Biochemist: The target is a nuclear transport factor 2 family protein from Cyanophyceae.

Target sequence: MPLTQTVQAFFDAYTAHDIPAMLALCSPTATFRYVPLADTGTGSIHKAAARLWQLYVDSFPDFKTQVINLIEGKDSTVVCETLNSGTQAQDIGNIQNKGGTLSVPHLFIFEFNTQDLIEKIIAFWDNDTIYAQLEHTETHN

Starting nanobody sequence: QVQLQESGGGLVQAGGSLRLSCAASGNTDEIFFMGWYRQAPGKEREFVAAISEDGITNYADSVKGRFTISRDNAKNTVYLQMNSLKPEDTAVYYCASLFIPYWGQGTQVTVSS

Computed backbone of the complex, before any changes:
Amino acid sequence: MPLTQTVQAFFDAYTAHDIPAMLALCSPTATFRYVPLADTGTGSIHKAAARLWQLYVDSFPDFKTQVINLIEGKDSTVVCETLNSGTQAQDIGNIQNKGGTLSVPHLFIFEFNTQDLIEKIIAFWDNDTIYAQLEHTETHN
Amino acid sequence: QVQLQESGGGLVQAGGSLRLSCAASGNTDEIFFMGWYRQAPGKEREFVAAISEDGITNYADSVKGRFTISRDNAKNTVYLQMNSLKPEDTAVYYCASLFIPYWGQGTQVTVSS
Repeated sequence: MPLTQTVQAFFDAYTAHDIPAMLALCSPTATFRYVPLADTGTGSIHKAAARLWQLYVDSFPDFKTQVINLIEGKDSTVVCETLNSGTQAQDIGNIQNKGGTLSVPHLFIFEFNTQDLIEKIIAFWDNDTIYAQLEHTETHN
Repeated sequence: QVQLQESGGGLVQAGGSLRLSCAASGNTDEIFFMGWYRQAPGKEREFVAAISEDGITNYADSVKGRFTISRDNAKNTVYLQMNSLKPEDTAVYYCASLFIPYWGQGTQVTVSS
């Protein structure tokens, strides 16, 4: 199966809110790097990323990821542009539910292992736009 | 809600060591990434170190090899061991939780020459 079809299946599962299906496309050792969370947004896909994905689909019952472009790169990589969207339906910690609507472009780099499983996901987006769209005011305790 | 409480700051001579602690309380299910930032007078706040719930660490280049971040999941506490301290490490050190942003009040670290 072409690697771009795997990335399409990954985002189809995300839009279906099927976190187990997303994880089934990833190697057991897969990692992620969320660039807008500074150098600290790195971790295991099966632990931290899975919890984050579940939080999004729970917090935004209409959450979806629309694939805009898929580009096959060198060395078993795929670059994917998405539009991630949804309407907030619950508080997300201190991000108060104000019924805000997300519509934020994302860029992803997927790296695959020799078994054609996702081994690494690197994600880029404008995190300040998310806070603005959700009308979040940062507080410093 | 999550509260972050730093401790362990103080005055130390250059070359010395300090260990900072950050205890998290409240709804700790909202904590994804914990880390340390610092802010020196007249400077912007900068990243120091972070640790994920599964123990993956990351460090600023200026502290690699000298600082070690660790966590005790049973106590919901993150530590920053600071060795070979330099006057340039003088700052208020803040504990932070990322993604859902929580910040502590800060603890002063002063390194004298």

Structural biologist: Every structure and binding outcome here comes from computation, not from experimental measurement.

Biochemist: Numbering each chain sequentially, the first step is p.Glu30Gly in the binder's CDR1. What happens?

Structural biologist: Glu30 only grazes target Gly93. The modelled interface is essentially unchanged, so the starting design remains the template, the best design so far. Glycine lightly brushes target Leu55 and Gly93, and the glutamate probably had little to contribute here.

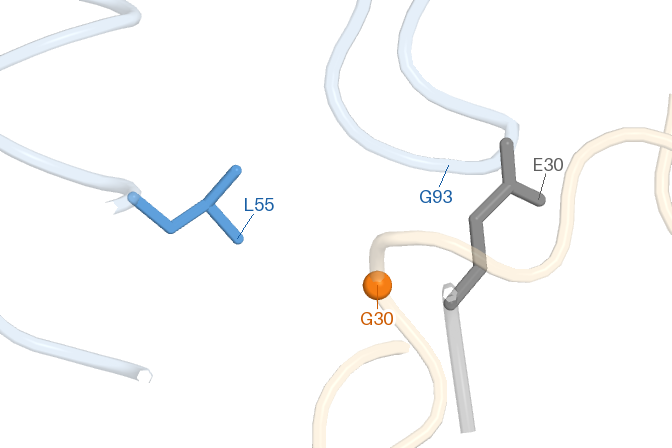
Binder p.Glu30Gly beside target Leu55 and Gly93, with the old side chain gray, the new orange and target residues blue. Here and below, any dashes link polar atoms that lie close in one sampled model; a bond that most other predictions lack is treated as absent in the text.

Biochemist: What about p.Asn58Ser in CDR2?

Structural biologist: Asn58 rests against target Asp39 and hydrogen-bonds to its backbone. The modelled interface holds level, and the template stays. Serine keeps the packing without the bond, suggesting that bond is dispensable.

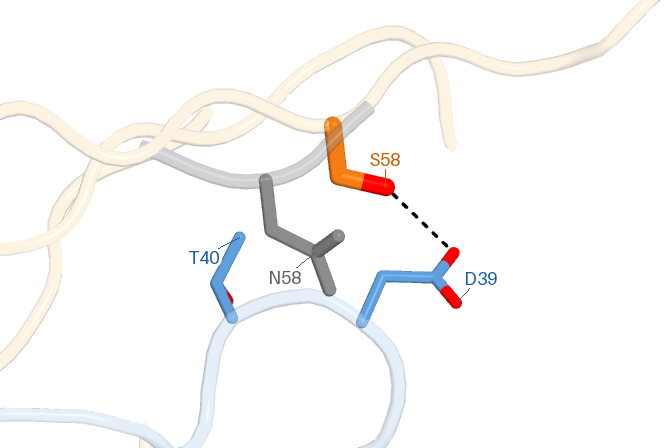
Binder p.Asn58Ser with target Asp39 and Thr40.

Biochemist: And p.Asp29Gly in CDR1 with p.Ser52Asn in CDR2?

Structural biologist: Asp29 bonds through its backbone to target Arg51, while Ser52 hardly reaches target Thr42. The modelled interface improves, and both substitutions enter the template. Gly29 keeps the backbone bond. Asn52 packs against target Thr40 and hydrogen-bonds to both the backbone and side chain of Thr42. Its longer amide plausibly reaches polar partners that serine cannot, though this step alone cannot divide the credit.

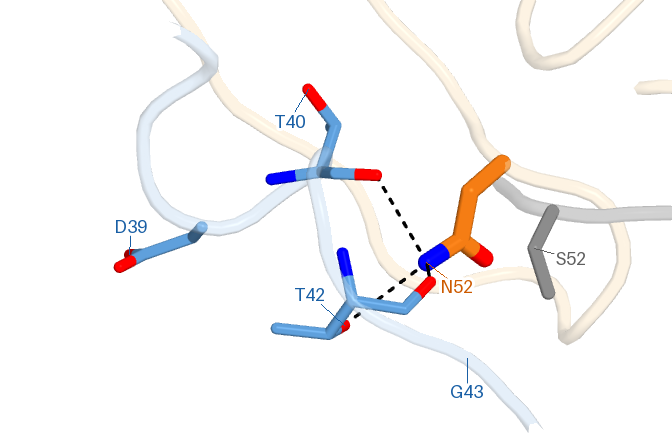
Binder p.Ser52Asn with target Asp39, Thr40, Thr42 and Gly43.

Biochemist: How do p.Phe33Val in CDR1 and p.Phe99Gly in CDR3 fare together?

Structural biologist: Both rings contact target Leu37, and Phe99 also meets target Tyr34, Leu52 and Trp125. This pair improves the modelled interface and is carried forward. Val33 sits against target Thr40, Gly99 scarcely contacts anything, and binder Ile56 gains packing with target Asp39. Two bulky rings may have crowded this patch, but the contacts don't settle it.

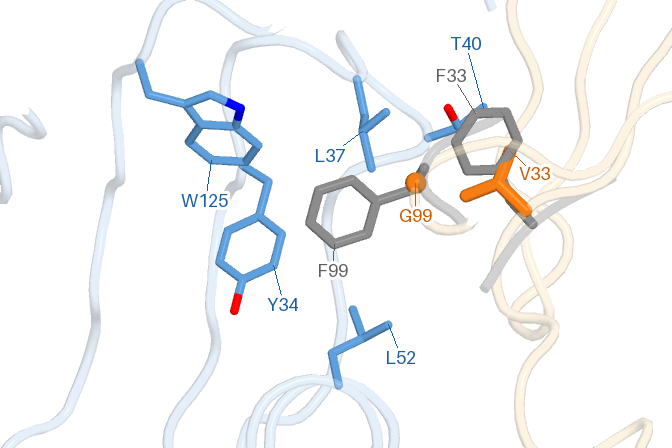
Binder p.Phe33Val and p.Phe99Gly with target Tyr34, Leu37, Thr40, Leu52 and Trp125.

Biochemist: What follows from p.Phe32Ser in CDR1 with p.Ile100Thr in CDR3?

Structural biologist: Binder Phe32 lies against the target's own Phe32, Gly41 and Ala48, and Ile100 against target Leu52, Leu55 and Ile92. The modelled interface deteriorates sharply, so the template stands. No reliable binding arrangement is predicted, leaving no new contacts to read. Small polar side chains probably cannot replace that hydrophobic packing, although either substitution could be mainly responsible.

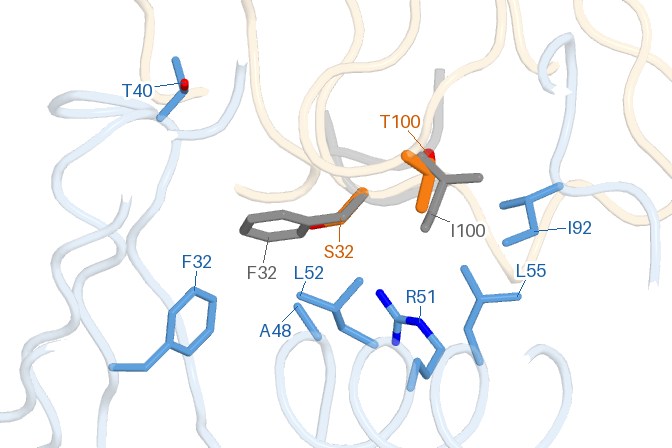
Binder p.Phe32Ser and p.Ile100Thr with target Phe32, Ala48, Leu52, Leu55 and Ile92.

Biochemist: Next is p.Glu30Pro with p.Asp54Gly in CDR2. What is the result?

Structural biologist: In this template Glu30 leans on target Leu55, and Asp54 skims target Thr42, Gly43 and Ser44. The modelled interface deteriorates, and neither is kept. Pro30 only brushes target Arg51, and Gly54 has no consistent partner. The binder shifts, losing the backbone bonds from its Gly29 and Ile31 to Arg51 despite gaining contacts elsewhere. Proline restricts a backbone and glycine loosens it, so either might reshape its loop.

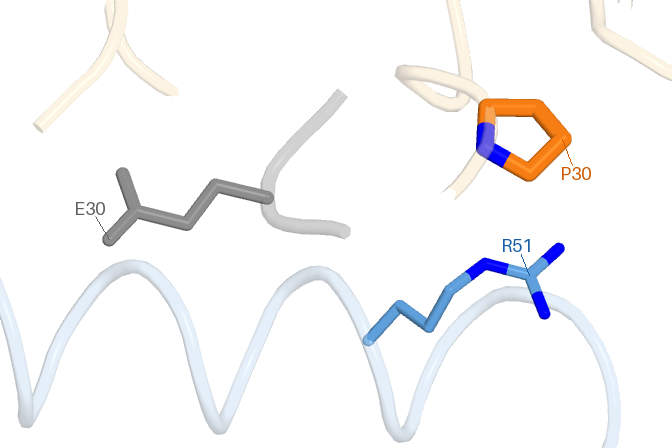
Binder p.Glu30Pro near target Arg51, with the old binder superimposed on the new pose.

Biochemist: Then p.Phe32Tyr, together with p.Leu98Thr in CDR3?

Structural biologist: Binder Phe32 contacts target Phe32, Gly41 and Ala48, while Leu98 just reaches target Leu37. With this pair the modelled interface deteriorates, and the template is retained. Tyr32 keeps most of the packing and bonds to the backbone of target Thr42, while Thr98 stays marginal. Binder Ile31 loses its bond to target Arg51. Accommodating the tyrosine hydroxyl may nudge CDR1, but the threonine could also matter.

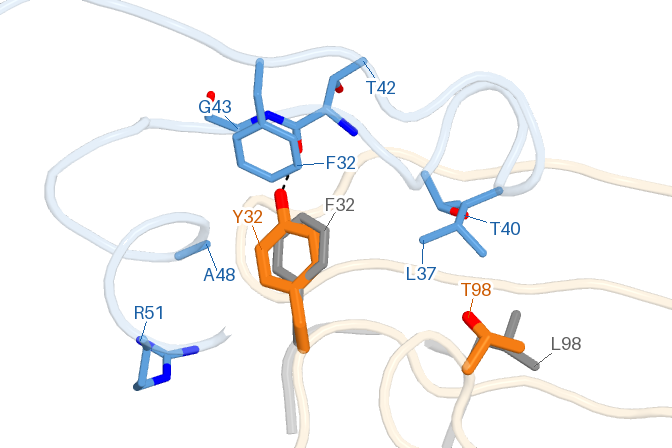
Binder p.Phe32Tyr and p.Leu98Thr with target Phe32, Leu37, Thr42, Ala48 and Arg51.

Biochemist: What do p.Glu53Trp and p.Ile56Tyr do in CDR2?

Structural biologist: Glu53 forms a salt bridge with target Arg51, and Ile56 rests on target Asp39. The modelled interface deteriorates severely, and the pair is dropped. The binder can no longer be placed with confidence. Tryptophan cannot supply the negative charge, and two large rings may not fit, but these explanations remain entangled.

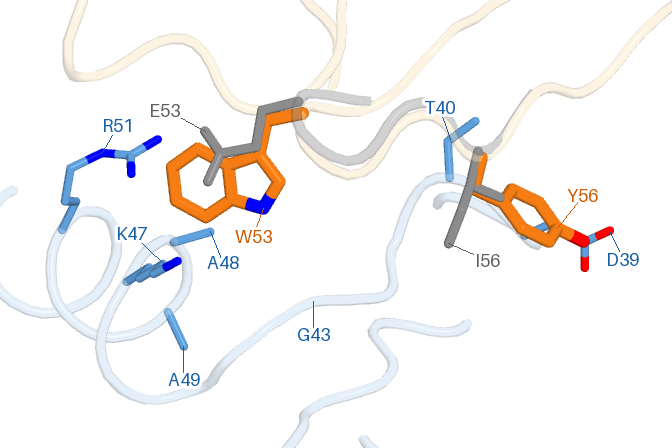
Binder p.Glu53Trp and p.Ile56Tyr, superimposed on the earlier pose, near target Asp39, Thr40, Lys47, Ala48 and Arg51.

Biochemist: And p.Val33Leu with p.Gly99Ser?

Structural biologist: Val33 touches target Thr40, and Gly99 sits at the edge of target Leu37 and Tyr56. Here the modelled interface deteriorates, leaving the template as it is. Leu33 adds packing with Leu37, and Ser99 makes only faint contacts. Meanwhile binder Ile31 loses its bond to target Arg51, and binder Phe32 comes away from target Gly41. Extra bulk at 33 may displace its neighbours, or serine may suit its greasy surroundings poorly.

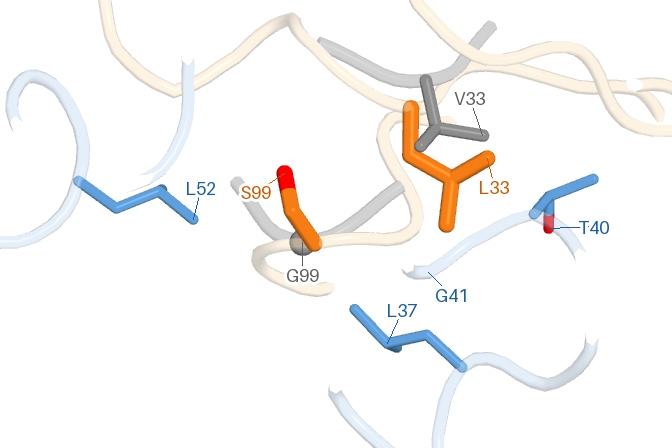
Binder p.Val33Leu and p.Gly99Ser with target Leu37, Thr40, Gly41 and Leu52.

Biochemist: How does p.Tyr102Ala in CDR3 turn out?

Structural biologist: Tyr102 lies against target Gly93. There is no appreciable change in the modelled interface, so tyrosine stays. Alanine contacts both Gly93 and Asn94 of the target, which suggests this loop does not need a ring opposite it.

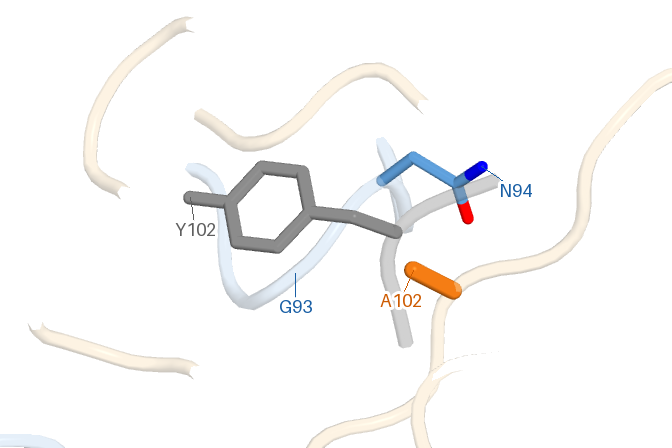
Binder p.Tyr102Ala with target Gly93 and Asn94.

Biochemist: What about p.Ile100Tyr?

Structural biologist: Ile100 nestles among target Leu52, Leu55 and Ile92. The modelled interface comes out about even, and the template keeps isoleucine. Tyrosine retains those partners, adds target Tyr56 and hydrogen-bonds to target Ser59. However, the backbone bonds from binder Ile31 to target Arg51 and from binder Pro101 to target Asn94 disappear, so gains and losses may cancel.

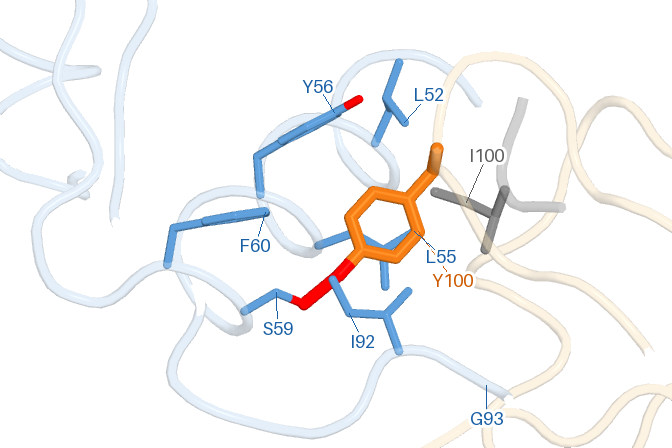
Binder p.Ile100Tyr with target Leu52, Leu55, Tyr56, Ser59 and Ile92.

Biochemist: And p.Phe32Met on its own?

Structural biologist: The binder's ring meets target Phe32, Gly41 and Ala48. Without it the modelled interface deteriorates, so phenylalanine remains. Methionine trades Gly41 for target Tyr34, and binder Ile31 again loses its bond to target Arg51. Hydrophobicity alone seems insufficient: the flat, unsubstituted ring may hold CDR1 in place, consistent with the earlier serine and tyrosine pairs.

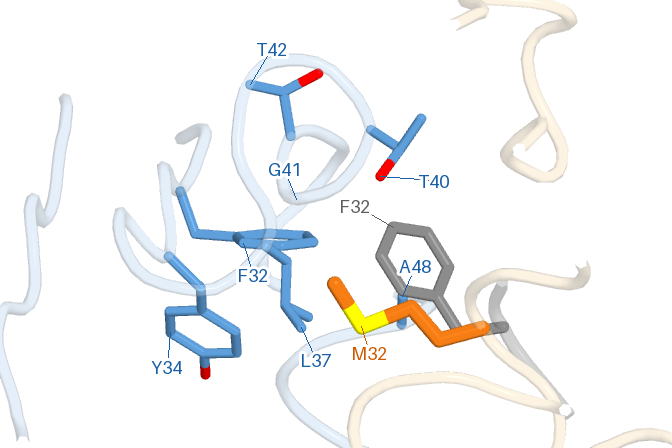
Binder p.Phe32Met with target Phe32, Tyr34, Gly41 and Ala48.

Biochemist: What does p.Thr57Asn in CDR2 do?

Structural biologist: Thr57 has only glancing contact with target Asp39 and Thr40. This step leaves the modelled interface much the same and is not adopted. Asparagine is equally peripheral, which probably explains the indifference.

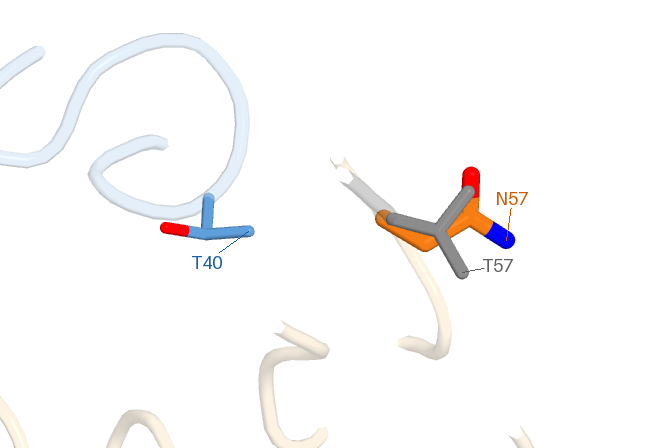
Binder p.Thr57Asn with target Thr40.

Biochemist: How about p.Gly99Ile?

Structural biologist: Gly99 hardly engages target Leu37 and Tyr56. The modelled interface improves, and Ile99 joins the template. It packs against target Tyr34 and Leu37, and binder Leu98 also settles onto Leu37. A branched hydrocarbon probably fills nonpolar space that glycine leaves empty. Phenylalanine was removed from here alongside another substitution, so that earlier gain need not mean this site favors glycine.

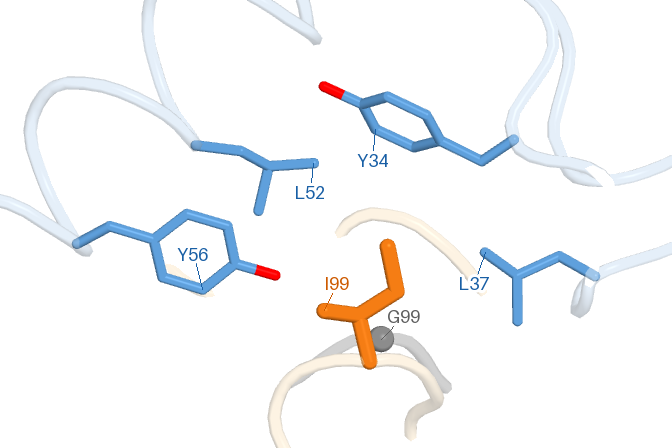
Binder p.Gly99Ile with target Tyr34, Leu37, Leu52 and Tyr56.

Biochemist: And p.Gly29Asp, restoring the starting residue?

Structural biologist: Gly29 bonds through its backbone to target Arg51. The modelled interface is about as before, and glycine stays. Aspartate keeps the bond and adds packing against Arg51. The side chain appears to matter little, which points to Asn52 as the likelier source of the earlier paired gain.

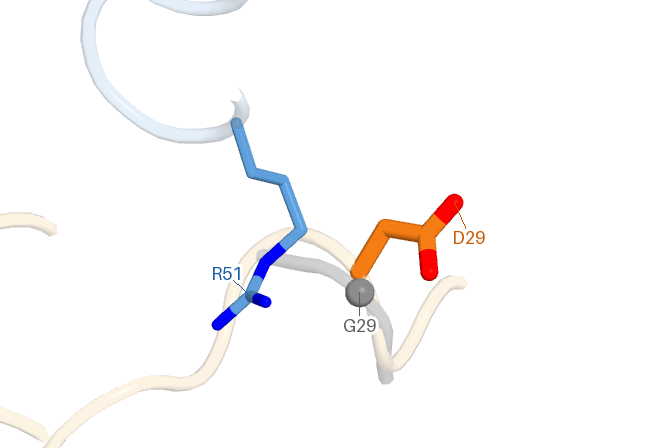
Binder p.Gly29Asp with target Arg51.

Biochemist: Which design is best overall?

Structural biologist: The template carrying p.Asp29Gly, p.Phe33Val, p.Ser52Asn and p.Phe99Ile relative to the start. Its modelled interface improves greatly on the original, although the prediction is only moderately confident.

Final sequence: QVQLQESGGGLVQAGGSLRLSCAASGNTGEIFVMGWYRQAPGKEREFVAAINEDGITNYADSVKGRFTISRDNAKNTVYLQMNSLKPEDTAVYYCASLIIPYWGQGTQVTVSS

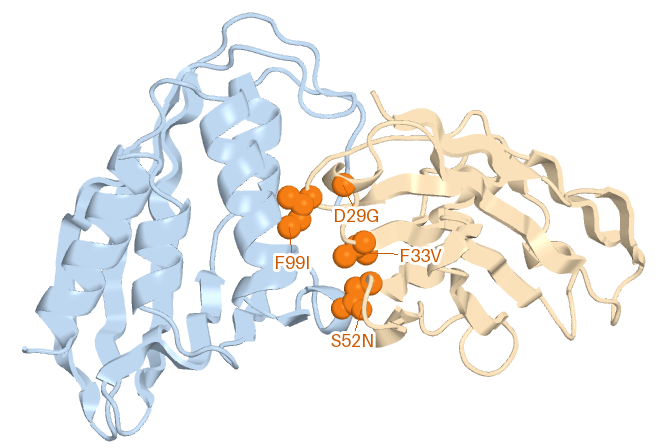
The final complex, with the target pale blue, the binder pale orange and side chains that differ from the start as orange spheres.

Biochemist: So what does this target want from a binder?

Structural biologist: The predictions favor a closely fitted hydrophobic centre. That means phenylalanine at binder position 32, against target Phe32, Leu37, Gly41, Ala48 and Leu52; isoleucine at 99, against target Tyr34 and Leu37; and probably a compact valine at 33. Position 100, beside target Ile92, accepts isoleucine or tyrosine.

Around that centre, they favor an amide at 52 bonding to the target backbone at Thr40 and Thr42. Target Arg51 is held by binder Glu53 and the backbones of 29 and 31, while binder Pro101 and Trp103 use their backbones to bond with target Asn94. Binder positions 29, 57, 58 and 102 tolerate the alternatives tried.

The predictions disfavor replacing the binder's Phe32. On evidence from paired substitutions only, they also caution against small polar residues at 98 to 100, large aromatics at 53 and 56, and proline at 30 with glycine at 54. Added contacts do not appear to help when they cost CDR1 part of its backbone hold on target Arg51.